# Nanobody mutations at the surface of a DUF4177 protein

The target is a small DUF4177 domain-containing protein from Alteromonadales bacteria. The site addressed by the starting nanobody (VHH) spans an exposed hydrophobic loop, neighbouring strands and one face of a helix, with charged residues around the rim.

Target sequence: MSKKIWNVKFIAGNPEIFTAVKIADKSPFTRAAANEAFENLASKGWRVWVEHVDTGERIAESSAEKQYSTQ

Starting nanobody: QVQLVESGGGLVQAGDSLRLACAASGITGSIDEMGWFRQAPGKEREYIARIDWDDGSAYYADSVKGRYTISRDNAKNTAYLQMNSLKPEDTANYYCAALVKEPGDEWGEYDDYWGQGTQVTVSS

Folding the sequences together gives this model.
């Protein structure tokens, strides 16, 4: 039975200024849905990870970082 | 396209007040947060303040706490920075920035935007 216990989180903006950590819309997910969201966000260059809603255990994390807009 | 325009900078004397404004235009999604930072010549960029667009919660760097107040007018897509008791060390280029949640993304997409800056010069 697939439970929705996985949050997909990502760094959405310049963390020097903003509360940069966001939770992907429709979180929490089943593991399969979390992996789909993770792969999509990671493919766009976001720093993204998948973590358990209760324990914070991370089961995936991207290595890429999105370039932020600056002056 | 999103544009941020700062205004209200100028030359003032120590102890004076200034009010900066940052007007956002071209917003197609929703503003999530707005904030201010500053940079003096030869120094690193310094965070000043930010405001949560939804509930108006304001956060400040220790260097300006008690002297600066950030606020917003949701109807005008504008953030304000009230700067009191200005000191020569507050001399800097002041930039606003906005974090915008863009429409059309299945899991949410955010972008940050930056203004061109407005100069504040505080003479002794």
């Amino acid at each position: 039975m697939s439970k929705k216990i996985w949050n997909v989180k990502f760094i959405a903006g310049n963390p020097e200024i903003f509360t940069a950590v966001k939770i992907a819309d429709k979180s929490p997910f089943t593991r399969a849905a979390a992996n789909e969201a993770f792969e999509n966000l990671a493919s766009k260059g976001w720093r993204v990870w998948v973590e358990h809603v209760d324990t914070g255990e991370r089961i995936a994390e991207s290595s890429a970082e999105k370039q932020y807009s600056t002056q | 396209q999103v544009q941020l325009v700062e205004s209200g900078g100028g030359l003032v004397q120590a102890g004076d007040s200034l009010r900066l404004a940052c007007a956002a235009s071209g917003i197609t999604g929703s503003i999530d947060e707005m904030g201010w930072f500053r940079q003096a010549p030869g120094k690193e960029r310094e965070y000043i303040a930010r405001i949560d667009w939804d509930d108006g919660s304001a956060y400040y760097a220790d260097s300006v706490k008690g002297r600066y107040t950030i606020s917003r007018d949701n109807a005008k897509n504008t953030a304000y920075l009230q700067m009191n008791s200005l000191k020569p060390e507050d001399t800097a280029n002041y930039y606003c920035a906005a974090l915008v949640k863009e429409p059309g993304d299945e899991w949410g997409e955010y972008d940050d935007y930056w203004g061109q800056g407005t100069q504040v010069t505080v003479s002794s």

All structures and effects described here came from computation and interface scoring, with no experimental measurement. Residues are numbered sequentially along each chain, without an antibody numbering scheme. Each mutant was compared with its parent, the best design up to that point.

## CDR3 and CDR1 along the target's loop and strands

The first mutant combined Y110->Q and D112->W in CDR3, and predicted affinity was essentially unchanged. Y110 had rested against target F10, A12 and K22, and glutamine kept F10 and K22. Tryptophan traded the aspartate's hydrogen bonds with target S69 for packing against G13 and F18. Gains and losses may have cancelled, and the starting design remained the parent.

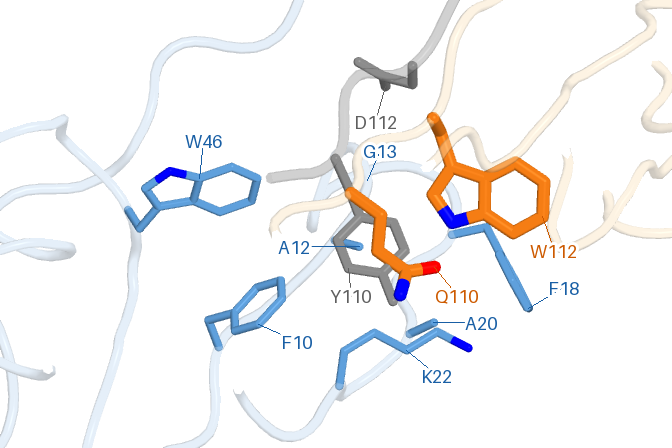
D112->W and Y110->Q near target F10, A12, F18 and K22, with old side chains in gray, new ones in orange and target residues in blue. Only one of the repeated predictions is pictured each time, with dashes for its possible hydrogen bonds; the text goes by what most predictions agree on, which may be fewer bonds.

L99->I, also in CDR3, was computed to be unfavorable. Leucine had lain against target F18, whereas the mutant could not be placed reliably. Isoleucine branches closer to the backbone and may have fitted poorly despite its similar hydrophobicity.

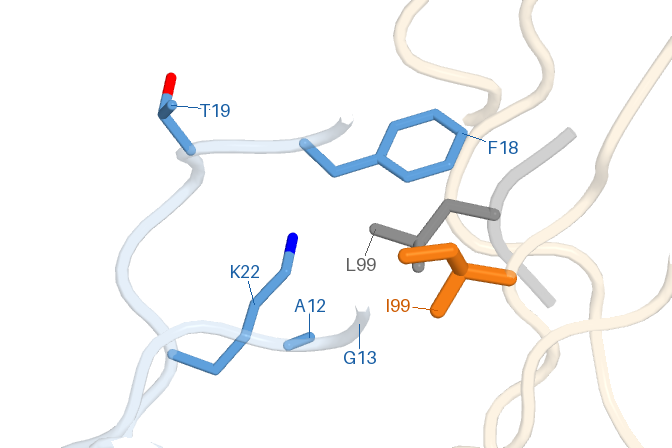
L99->I beside target A12, F18 and T19.

With E33->Q in CDR1 and D112->N in CDR3, predicted affinity rose. Q33 still touched target F18 and T19 and bonded to the T19 backbone, but gave up the salt bridge to K22 and the bond to the T19 side chain. N112 left target S69 and hydrogen-bonded to the backbone of A12 and N14. An amide can donate hydrogen bonds as well as accept them, which may suit exposed loop backbone. Neither mutation was tested alone, and both entered the new parent.

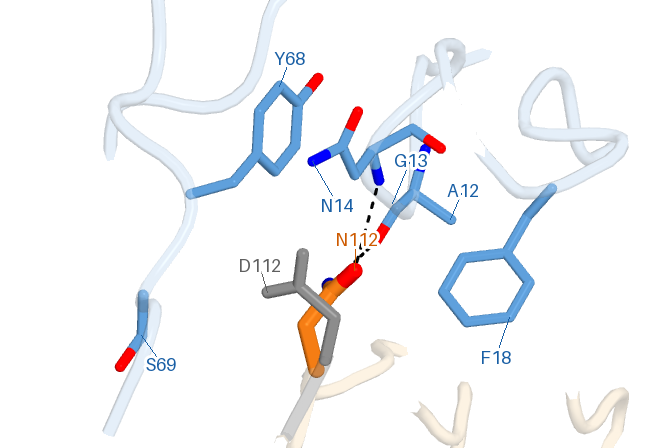
D112->N among target A12, G13, N14 and S69.

Pairing Y110->G with N112->Y gave a predicted loss. Glycine gave up target F10, A12 and K22 and only grazed W46. Y112 lay against G13 and Y68, with a bond to the G13 backbone replacing those to A12 and N14. The nanobody also shifted on the target, suggesting that the pair disturbed how CDR3 was seated.

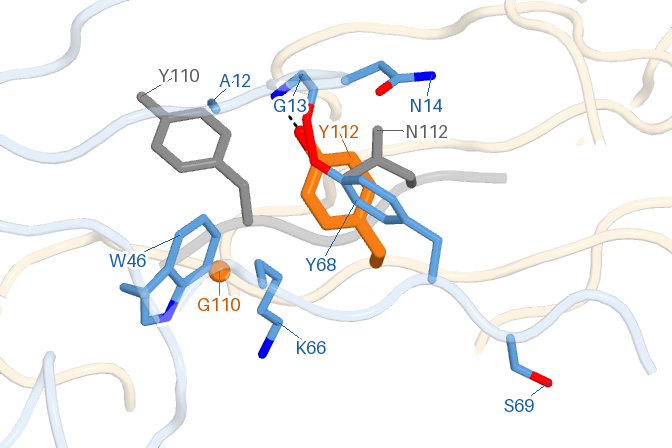
N112->Y and Y110->G near target A12, G13, W46 and Y68.

## CDR3 between the hydrophobic loop and the helix

The CDR3 mutant carrying A98->Y and E109->D was inferior by the score. Tyrosine, like alanine, scarcely reached target F18. In the parent, E109 lay against target L41 and W46, hydrogen-bonded to W46 and formed a salt bridge with K44. Aspartate kept only the W46 packing, so the same charge on a shorter side chain apparently fell short.

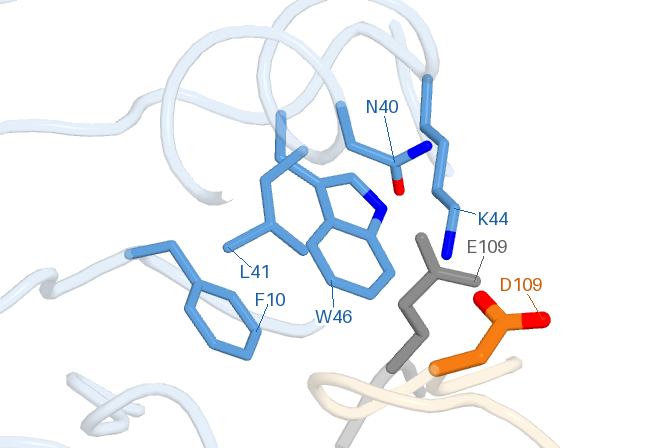
E109->D facing target L41, K44 and W46.

Y110->D alone was expected to reduce affinity greatly. The ring that had covered target F10, A12 and K22 was gone, and no dependable binding mode emerged. A short carboxylate is costly to strip of water and probably suited this largely nonpolar patch poorly.

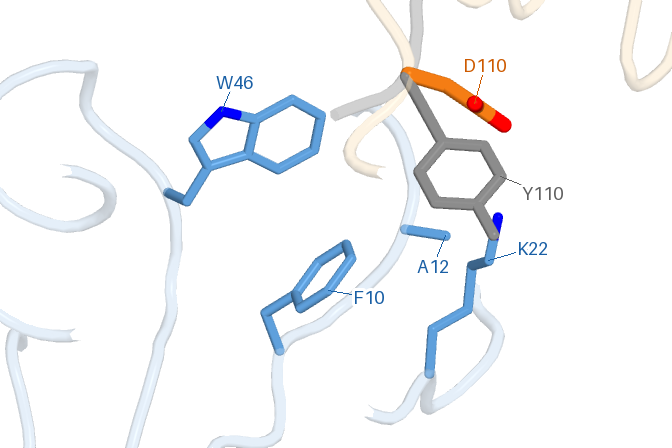
Y110->D beside target F10, A12 and K22.

For G35->Y in CDR1 with A98->L in CDR3, predicted affinity fell sharply. Both original residues had only brushed the target's hydrophobic loop. Y35 reached F18, while L98 made no lasting contact. The contacts do not explain so large a loss, though the added bulk may have crowded the nanobody's own structure.

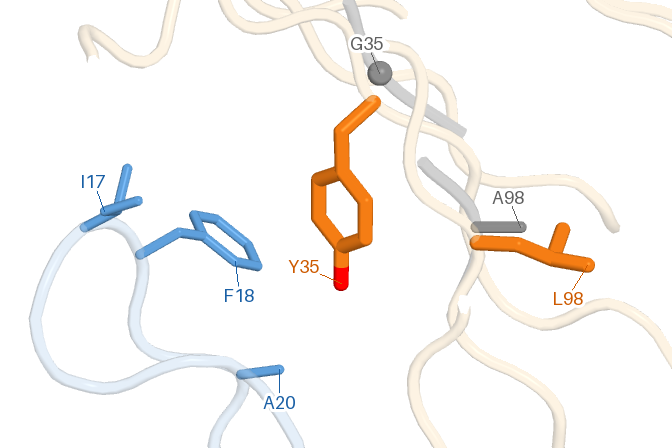
G35->Y and A98->L near target I17, F18 and A20.

E102->I in CDR3 produced a predicted gain. Neither side chain touched the target consistently. Elsewhere, binder N112 picked up target Y68 while losing G13 and its bond to N14. The benefit was presumably indirect, perhaps through loop shape or reduced negative charge. I102 was carried forward with Q33 and N112.

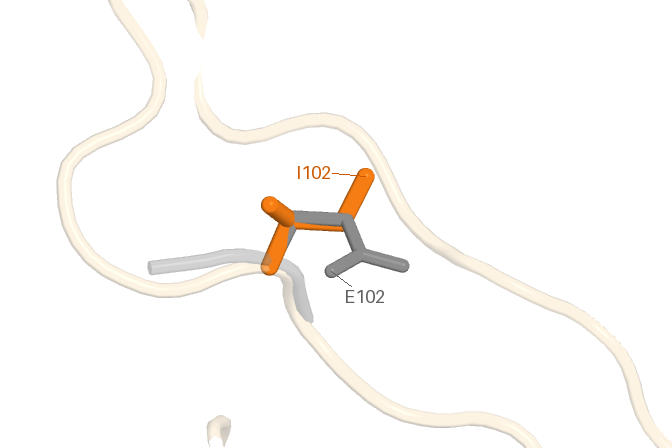
E102->I, with no target residue close enough to be drawn.

On this new parent, Y110->D was again computed to be highly unfavorable. This time aspartate formed a salt bridge with target K22, but it lost the tyrosine's contacts with F10 and A12. An attractive charge pair evidently did not make up for placing a short acid here.

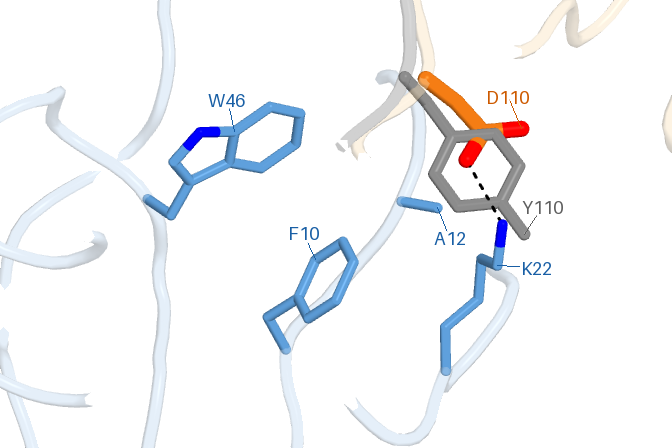
Y110->D in the I102 parent, near target F10, A12 and K22.

Combining W107->Y with Y110->D also brought a large predicted loss. CDR3 residue W107 had nestled against target F29 and helix residues A37, N40 and L41, with a backbone-to-backbone hydrogen bond to D25. Tyrosine preserved all these and added A24, though it lost a hydrogen bond to N40. D110 again paired with K22 and, given its effect alone, was the likelier cause.

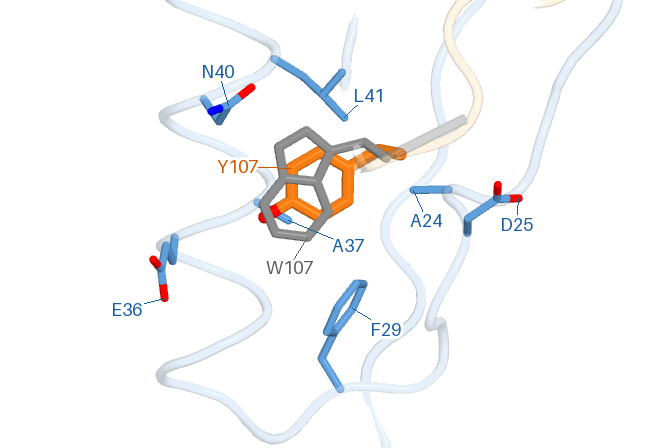
W107->Y against target F29, A37, N40 and L41.

## The loop backbone and the charged rim

Predicted affinity fell with N112->S. Asparagine had bonded to the backbone of target A12 and touched Y68, whereas serine bonded only to the N14 backbone. The smaller polar residue seemed an incomplete substitute for the amide.

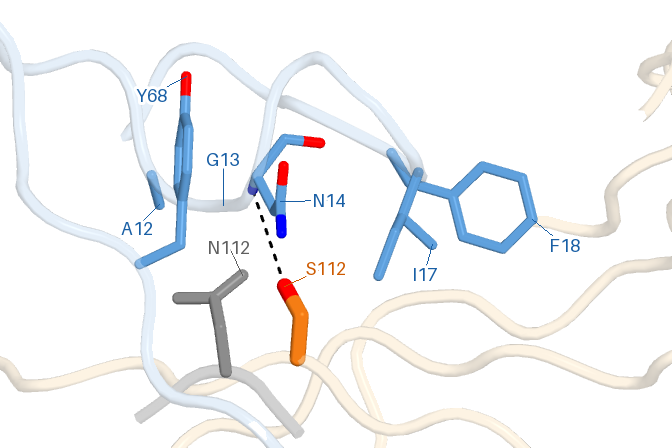
N112->S near target A12, N14 and Y68.

D32->Y in CDR1 together with E109->W was far inferior by the score. The pair removed two salt bridges, from D32 to target K22 and from E109 to K44, and introduced two bulky rings. The complex could no longer be modelled with confidence, and either mutation could have been responsible.

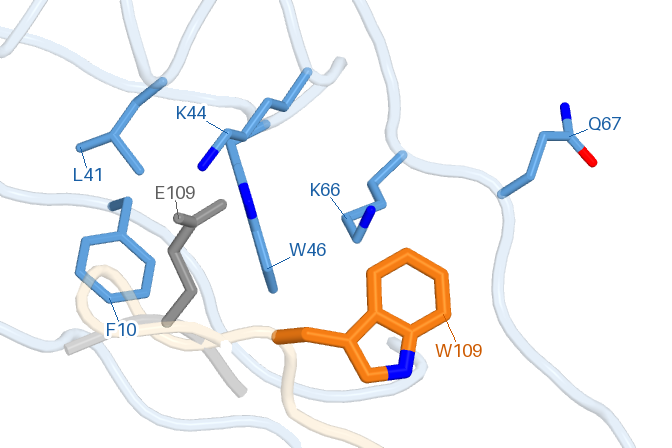
E109->W near target L41, K44 and W46.

A97->F, at the base of CDR3, was expected to reduce affinity. Alanine had touched target F18, and phenylalanine added I17. However, binder Q33 and R50 both lost their hold on target T19. The larger ring may have displaced the loop from a space that alanine already suited.

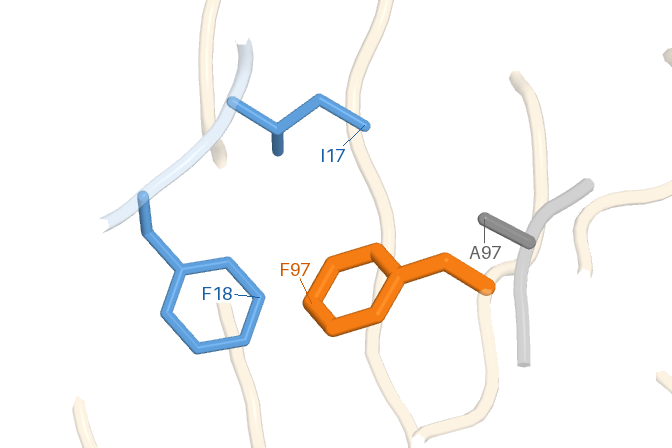
A97->F beside target I17 and F18.

Restoring the original acids with Q33->E and N112->D made predicted affinity drop steeply. E33 regained its salt bridge with target K22 and its bond to the T19 side chain. D112 exchanged A12 and Y68 for packing on G13 and S69 and bonds to the N14 and S69 backbone. These extra polar contacts did not help, possibly because partly burying two charges cost more than they returned.

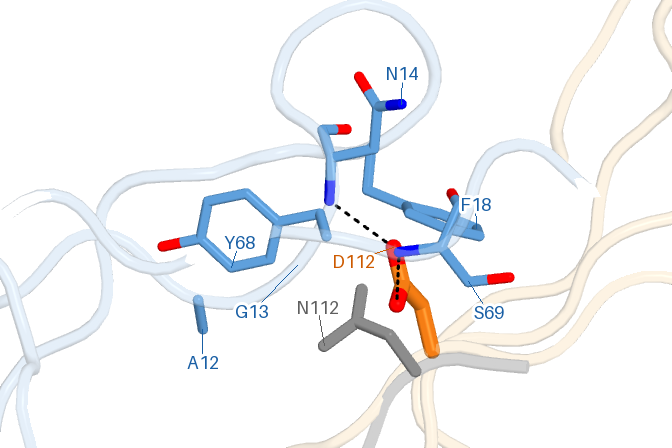
N112->D among target A12, G13, N14 and S69.

The CDR3 pair K101->N and E109->Q was computed to be unfavorable. K101 had formed a salt bridge with target D25, and E109 one with K44 alongside its L41 and W46 contacts. Neither amide engaged the target steadily, suggesting that charge or reach mattered at one or both of these rim positions.

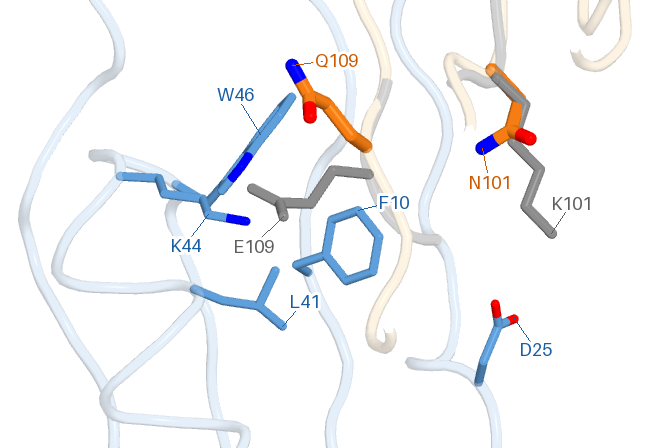
E109->Q and K101->N near target D25, K44 and W46.

A large predicted loss followed R50->T in CDR2 with E109->A. Threonine still touched target F18 but lacked the arginine's hydrogen bond to T19. Alanine still touched W46 but lost the bond to it, the L41 contact and the K44 salt bridge. This was consistent with a need for glutamate at 109, although the two effects were not separated.

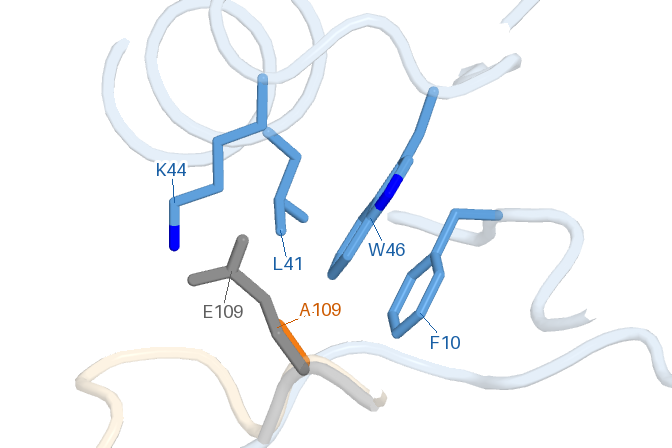
E109->A facing target L41, K44 and W46.

## The CDR3 tip and its flanks

G108->T with N112->D was expected to reduce affinity substantially. G108 had only skimmed target F10 and D25. Threonine bonded to D25 through both backbone and side chain, but binder W107 and K101 lost their backbone bond and salt bridge to that residue. D112 again turned toward target S69. Either a rearranged tip or the returning charge could account for the result.

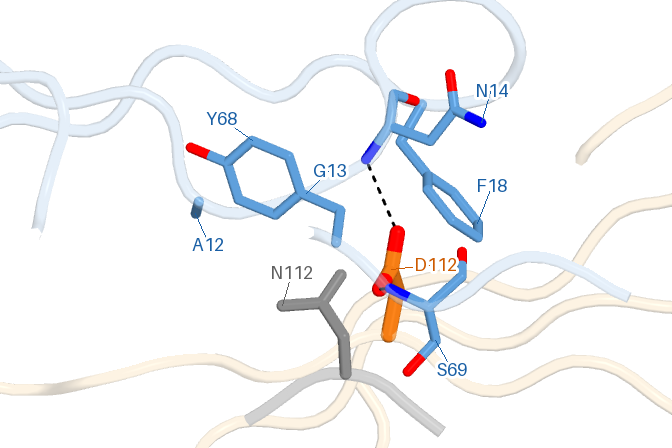
N112->D, from the mutant also carrying G108->T, near target G13, N14 and S69.

The mutant with W107->M and Y110->M was superior by the score. M107 packed against target A24, A37 and L41 and kept the backbone bond to D25, while giving up F29 and N40. M110 retained only K22. Elsewhere, framework residues F37 and Y47 gained target F18, and binder L99 gained T19, although Q33 and R50 each lost a T19 contact. Flexible, nonpolar methionines may have let the nanobody settle better around the hydrophobic loop. The pair was carried forward, with neither mutation's share isolated.

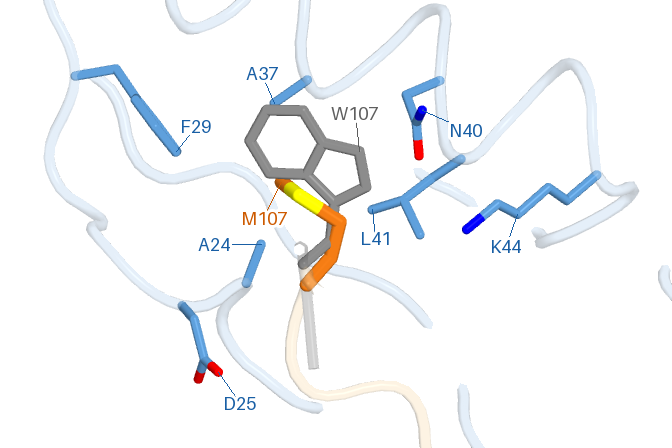
W107->M near target A24, D25, A37 and L41.

G108->L with D111->E caused predicted affinity to fall markedly. In this parent, the G108 backbone hydrogen-bonded to target D25, and leucine exchanged that bond for contact with F10. D111 had just grazed target G13, while glutamate found no stable partner. Binder I102 also lost a contact it now had with target W46. Glycine's backbone freedom may have been important to the shape of the tip.

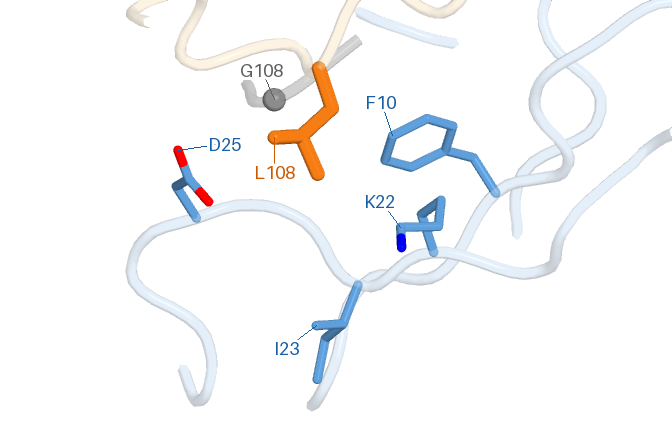
G108->L near target F10, K22 and D25.

## The resulting interface

The best design carried E33->Q, E102->I, W107->M, Y110->M and D112->N. It was far superior to the starting nanobody by the score, and its interface was predicted with confidence.

Final nanobody: QVQLVESGGGLVQAGDSLRLACAASGITGSIDQMGWFRQAPGKEREYIARIDWDDGSAYYADSVKGRYTISRDNAKNTAYLQMNSLKPEDTANYYCAALVKIPGDEMGEMDNYWGQGTQVTVSS

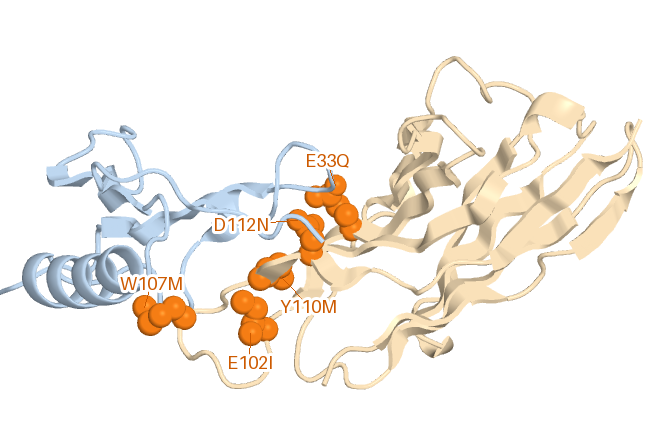
The whole final complex, with the target in pale blue, the binder in pale orange and side chains that differ from the start as orange spheres.

The predictions favored a binder that enclosed the target's I17 and F18. Framework F37, Y47 and W114 surrounded this pair together with Q33, R50, A97 and L99, and alanine at 97 and leucine at 99 outperformed the alternatives tried. Neutral amides at 33 and 112, both bonding to target backbone, were preferred as a pair to the original acids.

Toward the helix and strands, the models favored methionines together at 107 and 110, against target A24, A37 and L41 and against K22, respectively. Isoleucine was preferred to glutamate at 102, near target W46. Glycine at 108 supported backbone bonding to D25. At the rim, E109 reached target K44, L41 and W46, and D32 paired with K22. Every mutant replacing G108, E109 or D32 was computed to be unfavorable, though each carried a second mutation.

The predictions argued most clearly against aspartate at 110, and also against mutants with aspartate at 112 or extra bulk at 35, 97, 98 or 108. A new salt bridge or hydrogen bond was not enough to ensure a predicted gain on this target.